Researcher: The target is a GHMP kinase N-terminal domain-containing protein from Bacteroidota: MNSKLLLFGEYGLMLDAMALSVPFERFSGYLDFDRDQFHAESTAEIRKFYEHLKTGAESAKLHFPFKLEILKADIERGLFFNSNIPQQYGLGSSGALVAALFSWYAAVSVPEEELTPEILKADFSILESFFHGRSSGIDPLISFLNKPLLIDSEKKIQPVQFDLSESALSFALIDTGTTGATGPLVQHFIAQFQIPEFGLAFEKQFIPANNGCIESLLNGNQQNFFLFLEQLIYFQLQHFRRMIPGNFHAVISEALNDQVFIKLLGSGGGGFLLAIAKTSGCLNKWAEKTGTELLEI
The starting minibinder is: SEERRQALIKQLELELLLLKGQITTKKLYIKELKAEIKEIKRKPGDGDEELERKLAQDISNFYTTKVRLKRVKKEYREVAAEKRAAE

Backbone model:
């Protein structure tokens, strides 16, 4: 099961902004069996998930109940999630695990192509909630479908045709070298939203820029895409300062002079930043100039 | 299970706070959009179809947000009652 990148829609997805998320093949995980007990923590995590399935009232709401006896037997054989997905980097590690468990153990009576995103999201929301309380179900859905997903302003989810590796634009990741704590940053965002001036800036600046980026990117309108992207980056530098690691404020601002557009990827505070330019040559020239290591997508 | 309930209560409280802020903001923004549309229509020429479409969408989103607020309030009360019964 692949990890995910939330290319656009960070924080706005909690509200009525559009979002675009893609599968990310560089980091993935799969279920396997731990014969030597090197992965006991992963097996224990899956055992906790099993106990929630067995005893939880929410399990009765699943469209596709799990094959609990098979799952139990496999846990006793050392079932674990073999993953290289960095945790706390906003890549959807728990989502990939939920998708893998659903793939192996859900009692699905229909072909995969007949599983609607709504039905799957509803079950994934319940299943992922066993790991961290409340879930939209979007991350497991992306990992399970292994397709780019557009979330519109009414929260409808549509698979879309979009491939980062075939884009005319160049995308790369910048590792900030730190992990971010999502909880405190989300609380900070909610507190900012209680201030009317921030709320209005969000409606007037963030939403049009974010949605304009998504629409322009999917329609192939590069000129409009970079106009909206610059507006989005200015919003982040002005209003999402706490979400940007302190040593990257100047990096992001100065990169604009080289036509390199760096934005938050997910909640921020650490993990990866997303770098975008018209060409890989532009990104590589900037990276060499600044001594920045890029993870090309 | 008690630890999971406590975490869920905290998450619901944060969501309620966010939705209340969003409702306040959308009231202000809808008022601004209505004033802008009214001003454009006073001038000779056509109205702004895109701005009116934006207003209709934001009004729709406002009512959708109010429905979400009611649902989250109900869920919060139910979970809080379960926590008290377990104590």
């Amino acid at each position: 099961m692949n990890s995910k990148l939330l290319l656009f829609g960070e924080y706005g997805l909690m509200l009525d902004a559009m979002a675009l998320s893609v599968p990310f093949e560089r980091f993935s995980g799969y279920l396997d069996f731990d014969r030597d007990q090197f992965h006991a923590e992963s097996t224990a995590e899956i055992r906790k998930f099993y106990e929630h399935l067995k005893t939880g009232a929410e399990s009765a709401k699943l469209h596709f109940p799990f094959k609990l006896e098979i799952l139990k037997a496999d846990i006793e054989r050392g079932l674990f999630f073999n993953s290289n997905i960095p945790q706390q980097y906003g890549l959807g590690s728990s989502g990939a695990l939920v998708a893998a468990l659903f793939s192996w153990y859900a009692a699905v009576s229909v072909p995969e192509e007949e599983l609607t995103p709504e039905i799957l999201k509803a079950d994934f929301s319940i299943l992922e909630s066993f790991f961290h309380g409340r879930s939209s179900g979007i991350d497991p859905l992306i990992s399970f479908l292994n397709k780019p997903l557009l979330i519109d302003s009414e929260k409808k989810i549509q698979p879309v045709q979009f491939d980062l590796s075939e884009s005319a634009l160049s995308f790369a990741l910048i590792d900030t070298g730190t992990t971010g704590a999502t909880g405190p940053l989300v609380q900070h965002f909610i507190a900012q939203f209680q201030i009317p001036e921030f709320g209005l800036a969000f409606e007037k600046q963030f939403i049009p820029a974010n949605n304009g980026c998504i629409e322009s990117l999917l329609n192939g309108n590069q000129q409009n895409f970079f106009l909206f992207l610059e507006q989005l980056i200015y919003f982040q530098l002005q209003h999402f300062r706490r979400m940007i690691p302190g040593n990257f404020h100047a990096v992001i601002s100065e990169a604009l002079n080289d036509q390199v557009f760096i934005k938050l990827l997910g909640s921020g505070g650490g993990g990866f930043l997303l770098a975008i330019a018209k060409t890989s040559g532009c990104l590589n020239k900037w990276a060499e100039k600044t001594g920045t290591e890029l993870l090309e997508i | 299970s008690e630890e999971r309930r406590q975490a869920l209560i905290k998450q619901l409280e944060l969501e309620l706070l966010l939705l209340k802020g969003q409702i306040t903001t959308k009231k202000l923004y809808i008022k601004e959009l209505k004033a802008e549309i009214k001003e454009i229509k006073r001038k000779p020429g056509d109205g702004d179809e895109e701005l009116e479409r934006k207003l209709a969408q934001d009004i729709s989103n406002f009512y959708t947000t109010k429905v979400r607020l009611k649902r989250v309030k109900k869920e919060y009360r139910e979970v809080a009652a379960e926590k008290r019964a377990a104590e």

Modeller: All structures and binding changes here are computed, with no measurement to confirm them.

Researcher: Take Arg4→Met with Leu18→Tyr. Binder Arg4 hydrogen-bonds to target Ser129, while Leu18 nestles among the target's Met14, Leu15, Ile190 and Phe193.

Modeller: This mutant is predicted to bind far more weakly than the starting design, our reference, and has no reliable pose. Tyrosine may be too large and polar for that greasy pocket, though the lost arginine could also matter.

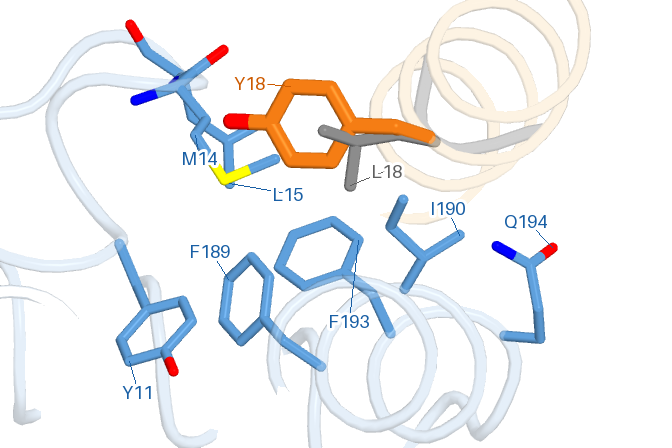
Leu18→Tyr near target Met14, Leu15, Ile190 and Phe193, with the old side chain gray, the new one orange and target residues blue. In every panel, a dashed line is a polar contact in that particular model; the description keeps to bonds found in a majority of the models.

Researcher: What about Glu32→Phe? The glutamate forms a salt bridge with target Lys204.

Modeller: Predicted affinity decreases sharply. No convincing complex emerges, plausibly because phenylalanine cannot supply the lysine's opposite charge.

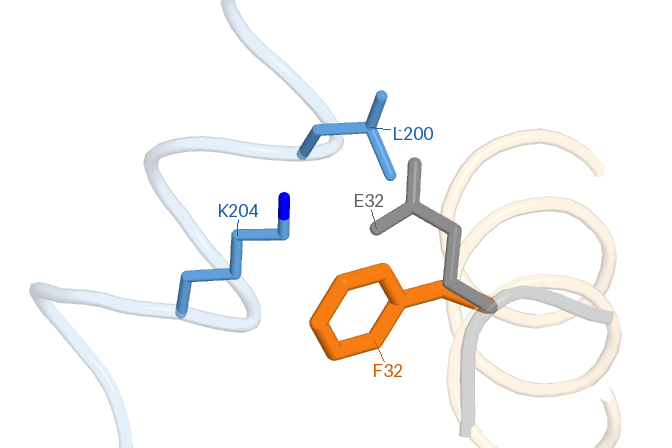
Glu32→Phe beside target Leu200 and Lys204.

Researcher: And Leu14→Glu with Leu18→Ala? Binder Leu14 rests on target Gln187 and Ile190, near Leu18's pocket.

Modeller: The pair is predicted to be very harmful, leaving the pose uncertain. A charge against Ile190 and an underfilled pocket could each be responsible.

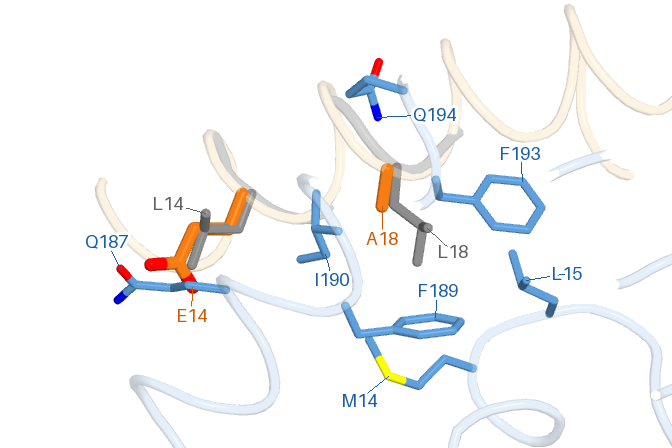
Leu14→Glu and Leu18→Ala near target Leu15, Gln187, Ile190 and Phe193.

Researcher: Consider Leu17→Gln and Glu32→Leu. Leu17 lies against target Ile190 and Gln194, its backbone hydrogen-bonding to the latter, and Glu32 pairs with target Lys204.

Modeller: The mutant is predicted to bind worse, again without a dependable pose. It gives up both a nonpolar side chain and a salt bridge, and either may count.

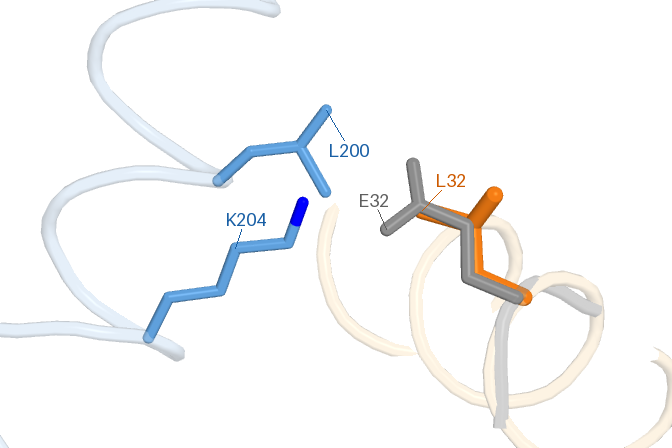
Glu32→Leu near target Leu200 and Lys204.

Researcher: How do Gly21→Ala and Glu52→Arg fare? Gly21 only grazes target Phe193 and Gln194, and Glu52, on the binder's second helix, has no lasting partner.

Modeller: They are predicted to be helpful, so this becomes the reference. Ala21 sits on Phe193, while Arg52 stays unengaged. Elsewhere, Leu18 reaches target Phe189 and Gln22 hydrogen-bonds to target Glu203. A methyl that fills a gap and favors the helix is a plausible cause, but neither edit is tested alone.

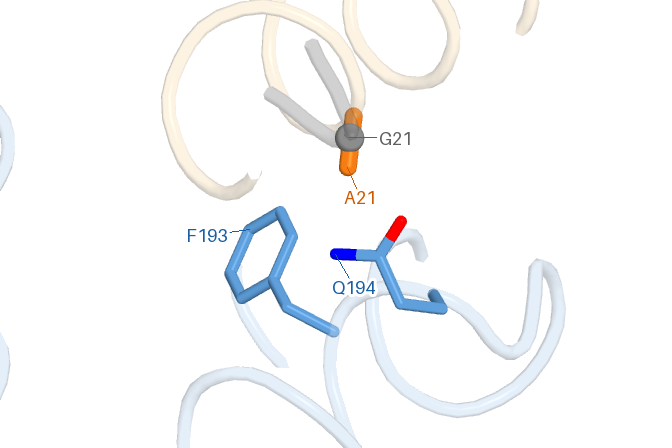
Gly21→Ala beside target Phe193 and Gln194.

Researcher: What of Leu8→Ala with Leu18→Ile? Leu8 leans on target Arg134, and Leu18 fills its hydrophobic pocket.

Modeller: Predicted affinity hardly moves, so the reference stays. Ala8 loses Arg134, and Ile18 keeps target Leu15, Ile190 and Phe193 but not Met14 or Phe189. New polar contacts from the second helix, including Glu82 to Arg134, may compensate.

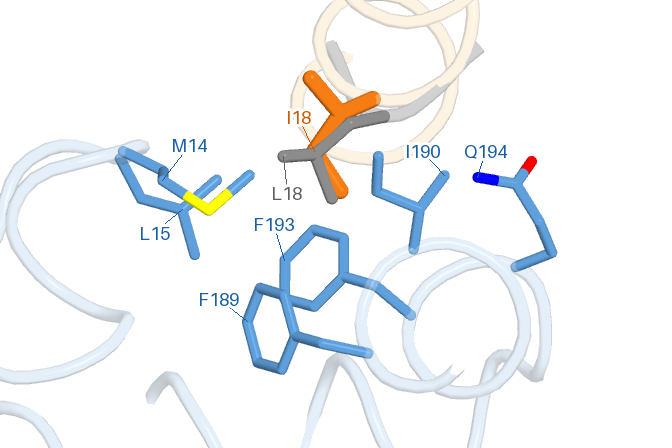
Leu18→Ile among target Met14, Leu15, Phe189, Ile190 and Phe193.

Researcher: Take Gln22→Met with Lys41→Arg. Gln22 touches target Leu15 and Phe193 and hydrogen-bonds to Asp16 and Glu203. Lys41 has no regular partner.

Modeller: The edits are predicted to be harmless, but bring no gain and are not kept. Met22 lies against Leu15 and Asp16 without hydrogen bonds, and Arg41 remains free. Glutamine's bonds therefore seem dispensable.

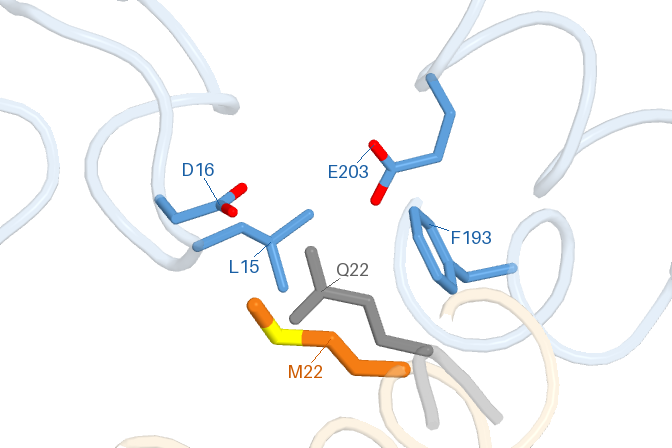
Gln22→Met near target Leu15, Asp16, Phe193 and Glu203.

Researcher: And Gln22→Arg alone, facing those same target residues?

Modeller: It is predicted to bind about as well as the reference, which stands. Arg22 forms salt bridges with Asp16 and Glu203 and reaches target Phe202. The cost of desolvating and ordering a long, charged side chain may cancel those gains.

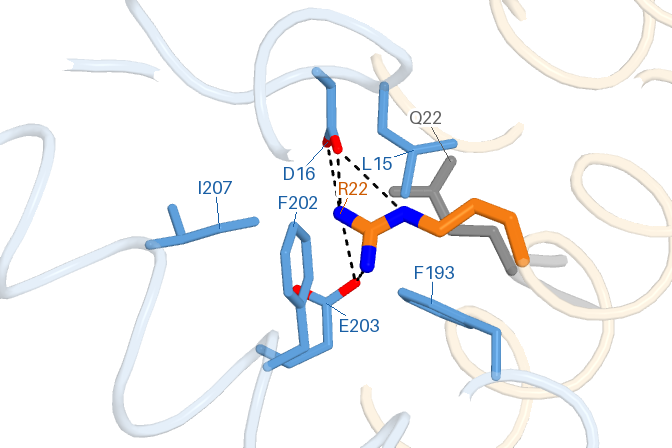
Gln22→Arg with target Asp16, Phe193, Phe202 and Glu203.

Researcher: What about Ala21→Arg with Thr25→Ile? Ala21 meets target Phe193, and Thr25 lies over target Gly199 and Leu200.

Modeller: Predicted affinity decreases. Yet Arg21 adds target Gln194, and Ile25 adds Phe193 and Glu203, so the contacts offer no clear explanation. This stretch may prefer small residues.

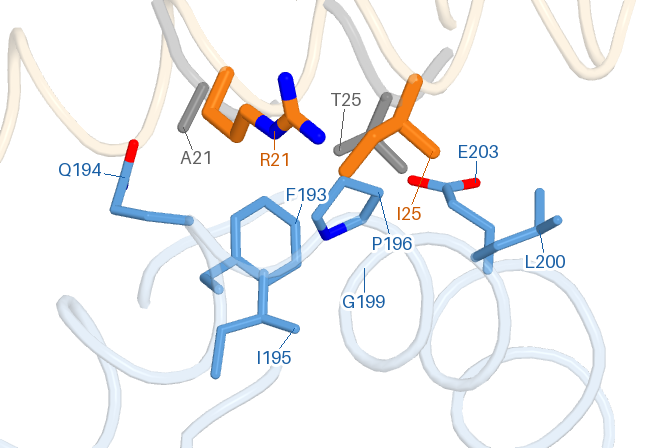
Ala21→Arg and Thr25→Ile against target Phe193, Gln194, Gly199, Leu200 and Glu203.

Researcher: Consider Gln22→Tyr, replacing the glutamine between target Leu15, Phe193, Asp16 and Glu203.

Modeller: This mutant is predicted to bind more tightly and becomes the reference. Tyr22 presses against Leu15, Asp16, Phe193 and Phe202 while hydrogen-bonding to both acids. A rigid ring with a polar tip probably suits this mixed site better than flexible glutamine, methionine or arginine.

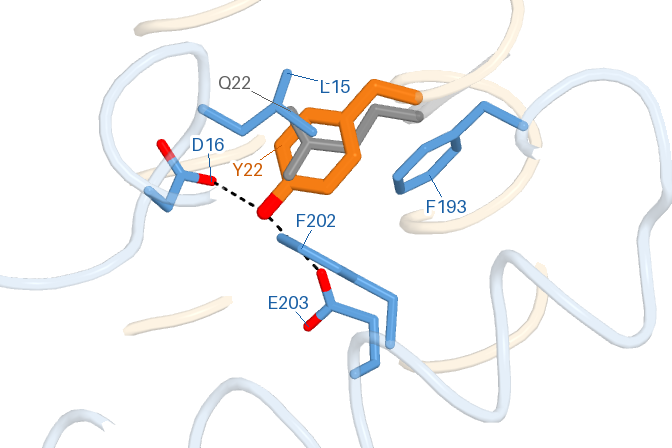
Gln22→Tyr amid target Leu15, Asp16, Phe193, Phe202 and Glu203.

Researcher: How about Leu17→Ala with Leu18→Tyr? Leu17 covers target Ile190 and Gln194, beside Leu18 in its pocket.

Modeller: It is predicted to bind much worse, with no trustworthy pose. Both mutants carrying Tyr18 fare badly, which suggests crowding, although each carries another edit.

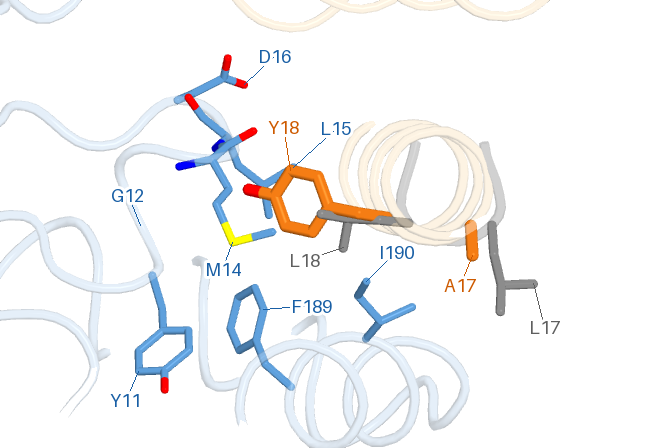
Leu17→Ala and Leu18→Tyr near target Met14, Leu15, Phe189 and Ile190.

Researcher: Take Arg68→His and Arg71→Leu on the second helix. Arg68 hydrogen-bonds to the backbone of target Met14, and Arg71 has no consistent contact.

Modeller: Predicted affinity increases, making this the reference. His68 merely brushes target Asp16 and Ser153, while Leu71 settles against target Glu154. That packing may outweigh the lost hydrogen bond, but the credit cannot be divided between the edits.

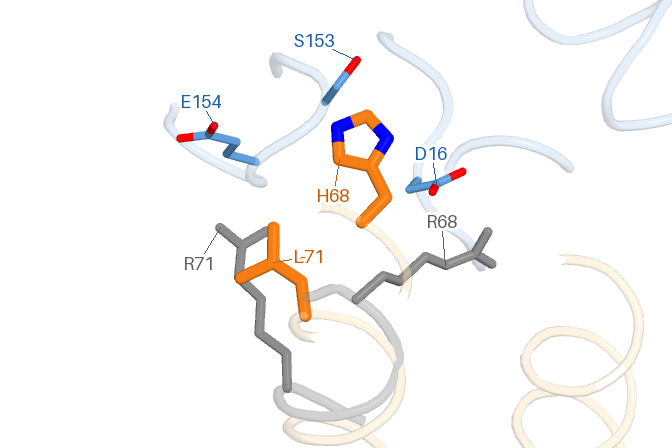
Arg68→His and Arg71→Leu near target Asp16, Ser153 and Glu154.

Researcher: And Lys26→His with Leu71→Arg? Lys26 forms salt bridges with target Asp16 and Glu203, and Leu71 touches target Glu154.

Modeller: Together they are predicted to be very harmful. His26 keeps only a hydrogen bond to Asp16, and Arg71 leaves Glu154 for a salt bridge with Asp16. A short, mostly neutral histidine probably cannot replace lysine between the acids, though losing Leu71 may contribute.

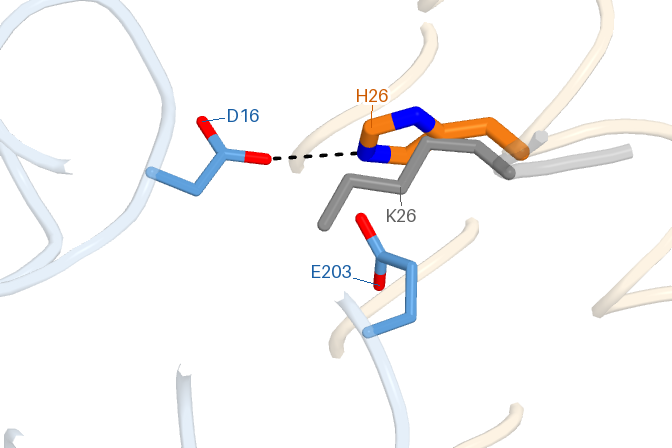
Lys26→His beside target Asp16 and Glu203.

Researcher: What of Tyr22→Ala with Tyr29→Trp? Tyr22 occupies its mixed site, and Tyr29 lies along target Leu200, Glu203 and Lys204.

Modeller: The mutant is predicted to bind more weakly. Ala22 scarcely reaches target Leu15 and Phe193, whereas Trp29 retains Tyr29's partners. The emptied site at 22 is the likelier cause.

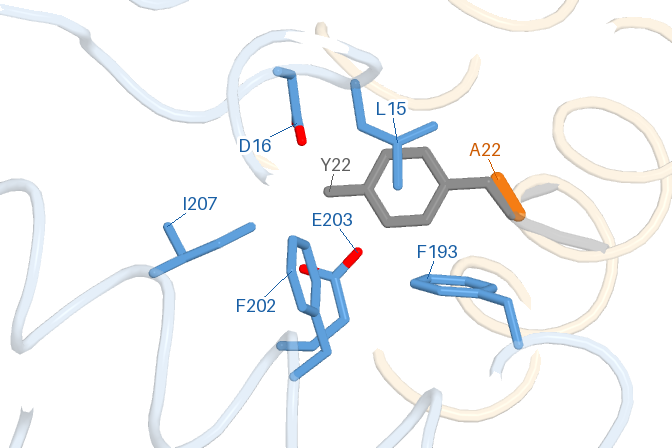
Tyr22→Ala near target Leu15, Asp16, Phe193, Phe202 and Glu203.

Researcher: And Tyr29→Phe alone, on that same stretch of target helix?

Modeller: Removing the hydroxyl is predicted to be harmful. Phe29 keeps Glu203 and Lys204 but loses Leu200. Tyr29 shows no hydrogen bond to the target, so its longer reach may be what matters.

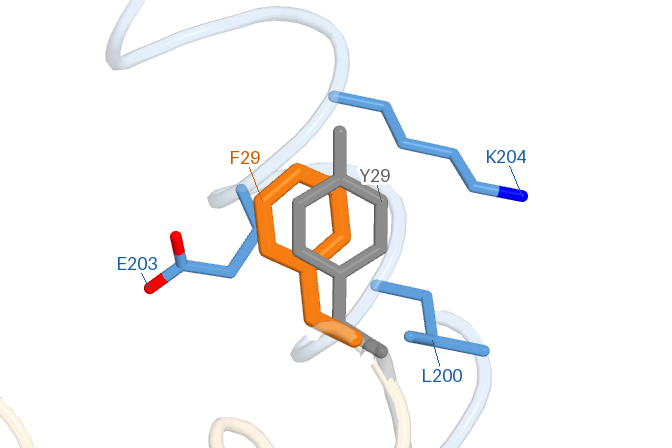
Tyr29→Phe along target Leu200, Glu203 and Lys204.

Researcher: Consider Lys26→Leu with Glu32→Arg. Lys26 pairs with target Asp16 and Glu203, and Glu32 with target Lys204.

Modeller: Predicted affinity decreases steeply, and no credible pose remains. Leucine cannot form salt bridges and arginine would repel Lys204, so charge matching probably suffers at both sites.

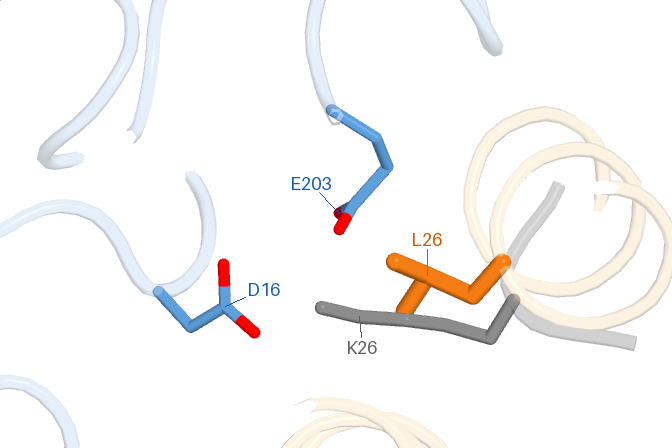
Lys26→Leu beside target Asp16 and Glu203.

Researcher: How about Leu14→Met with Glu32→Met? Binder Leu14 touches target Gln187 and Ile190, while Glu32 holds target Lys204.

Modeller: This mutant is predicted to bind worse. Binder Met14 keeps the same partners, and Met32 rests on target Leu200 and Lys204. The missing salt bridge is the likelier cause, consistent with every other replacement of Glu32.

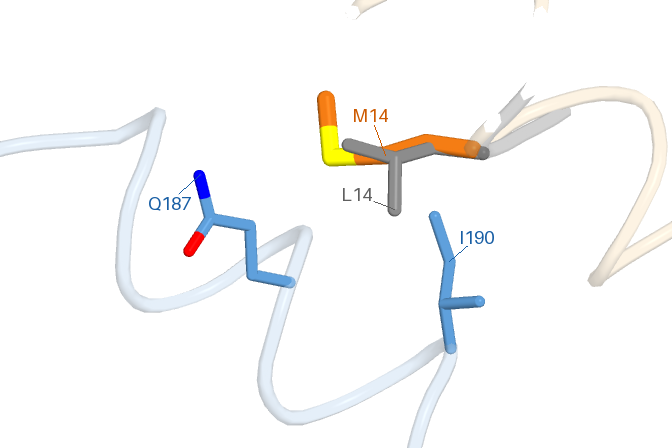
Leu14→Met against target Gln187 and Ile190.

Researcher: Which design is best overall?

Modeller: The one carrying Gly21→Ala, Gln22→Tyr, Glu52→Arg, Arg68→His and Arg71→Leu. It is predicted to bind far better than the start, with a confidently modelled interface.
Its sequence is: SEERRQALIKQLELELLLLKAYITTKKLYIKELKAEIKEIKRKPGDGDEELRRKLAQDISNFYTTKVHLKLVKKEYREVAAEKRAAE

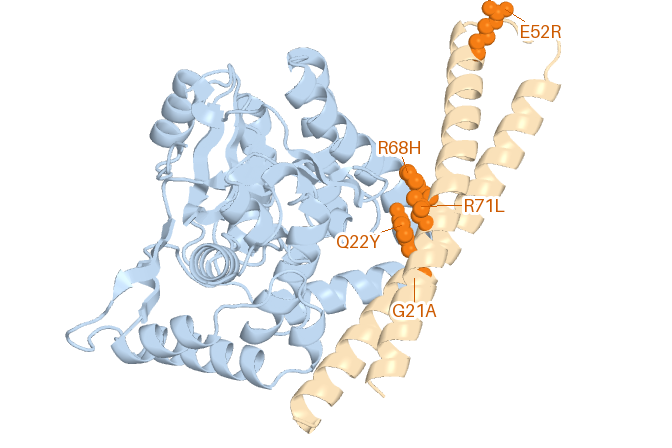
The final complex, with the target pale blue, the binder pale orange and side chains that differ from the start as orange spheres.

Researcher: What does this target want from a binder?

Modeller: The predictions favor a first helix that lays nonpolar side chains at 14, 17 and 18 over the target patch around Ile190 and Phe193, with leucine or isoleucine at 18. Small residues seem to suit 21 and 25. Tyrosine is favored at 22, where it combines packing with hydrogen bonds, and at 29 along the target helix.

Around that core, the predictions favor matched charges: binder Lys26 between target Asp16 and Glu203, and binder Glu32 opposite target Lys204. Binder Glu15 and Glu82 also pair with target Arg134, though neither is varied. On the second helix, His68 and Leu71 are favored together.

The changes to avoid are replacing Glu32 or trimming Tyr29 to phenylalanine. With less certainty, since these edits come in pairs, the predictions also disfavor losing Lys26, placing tyrosine or alanine at 18, shrinking 22 to alanine, and enlarging 21 and 25 together.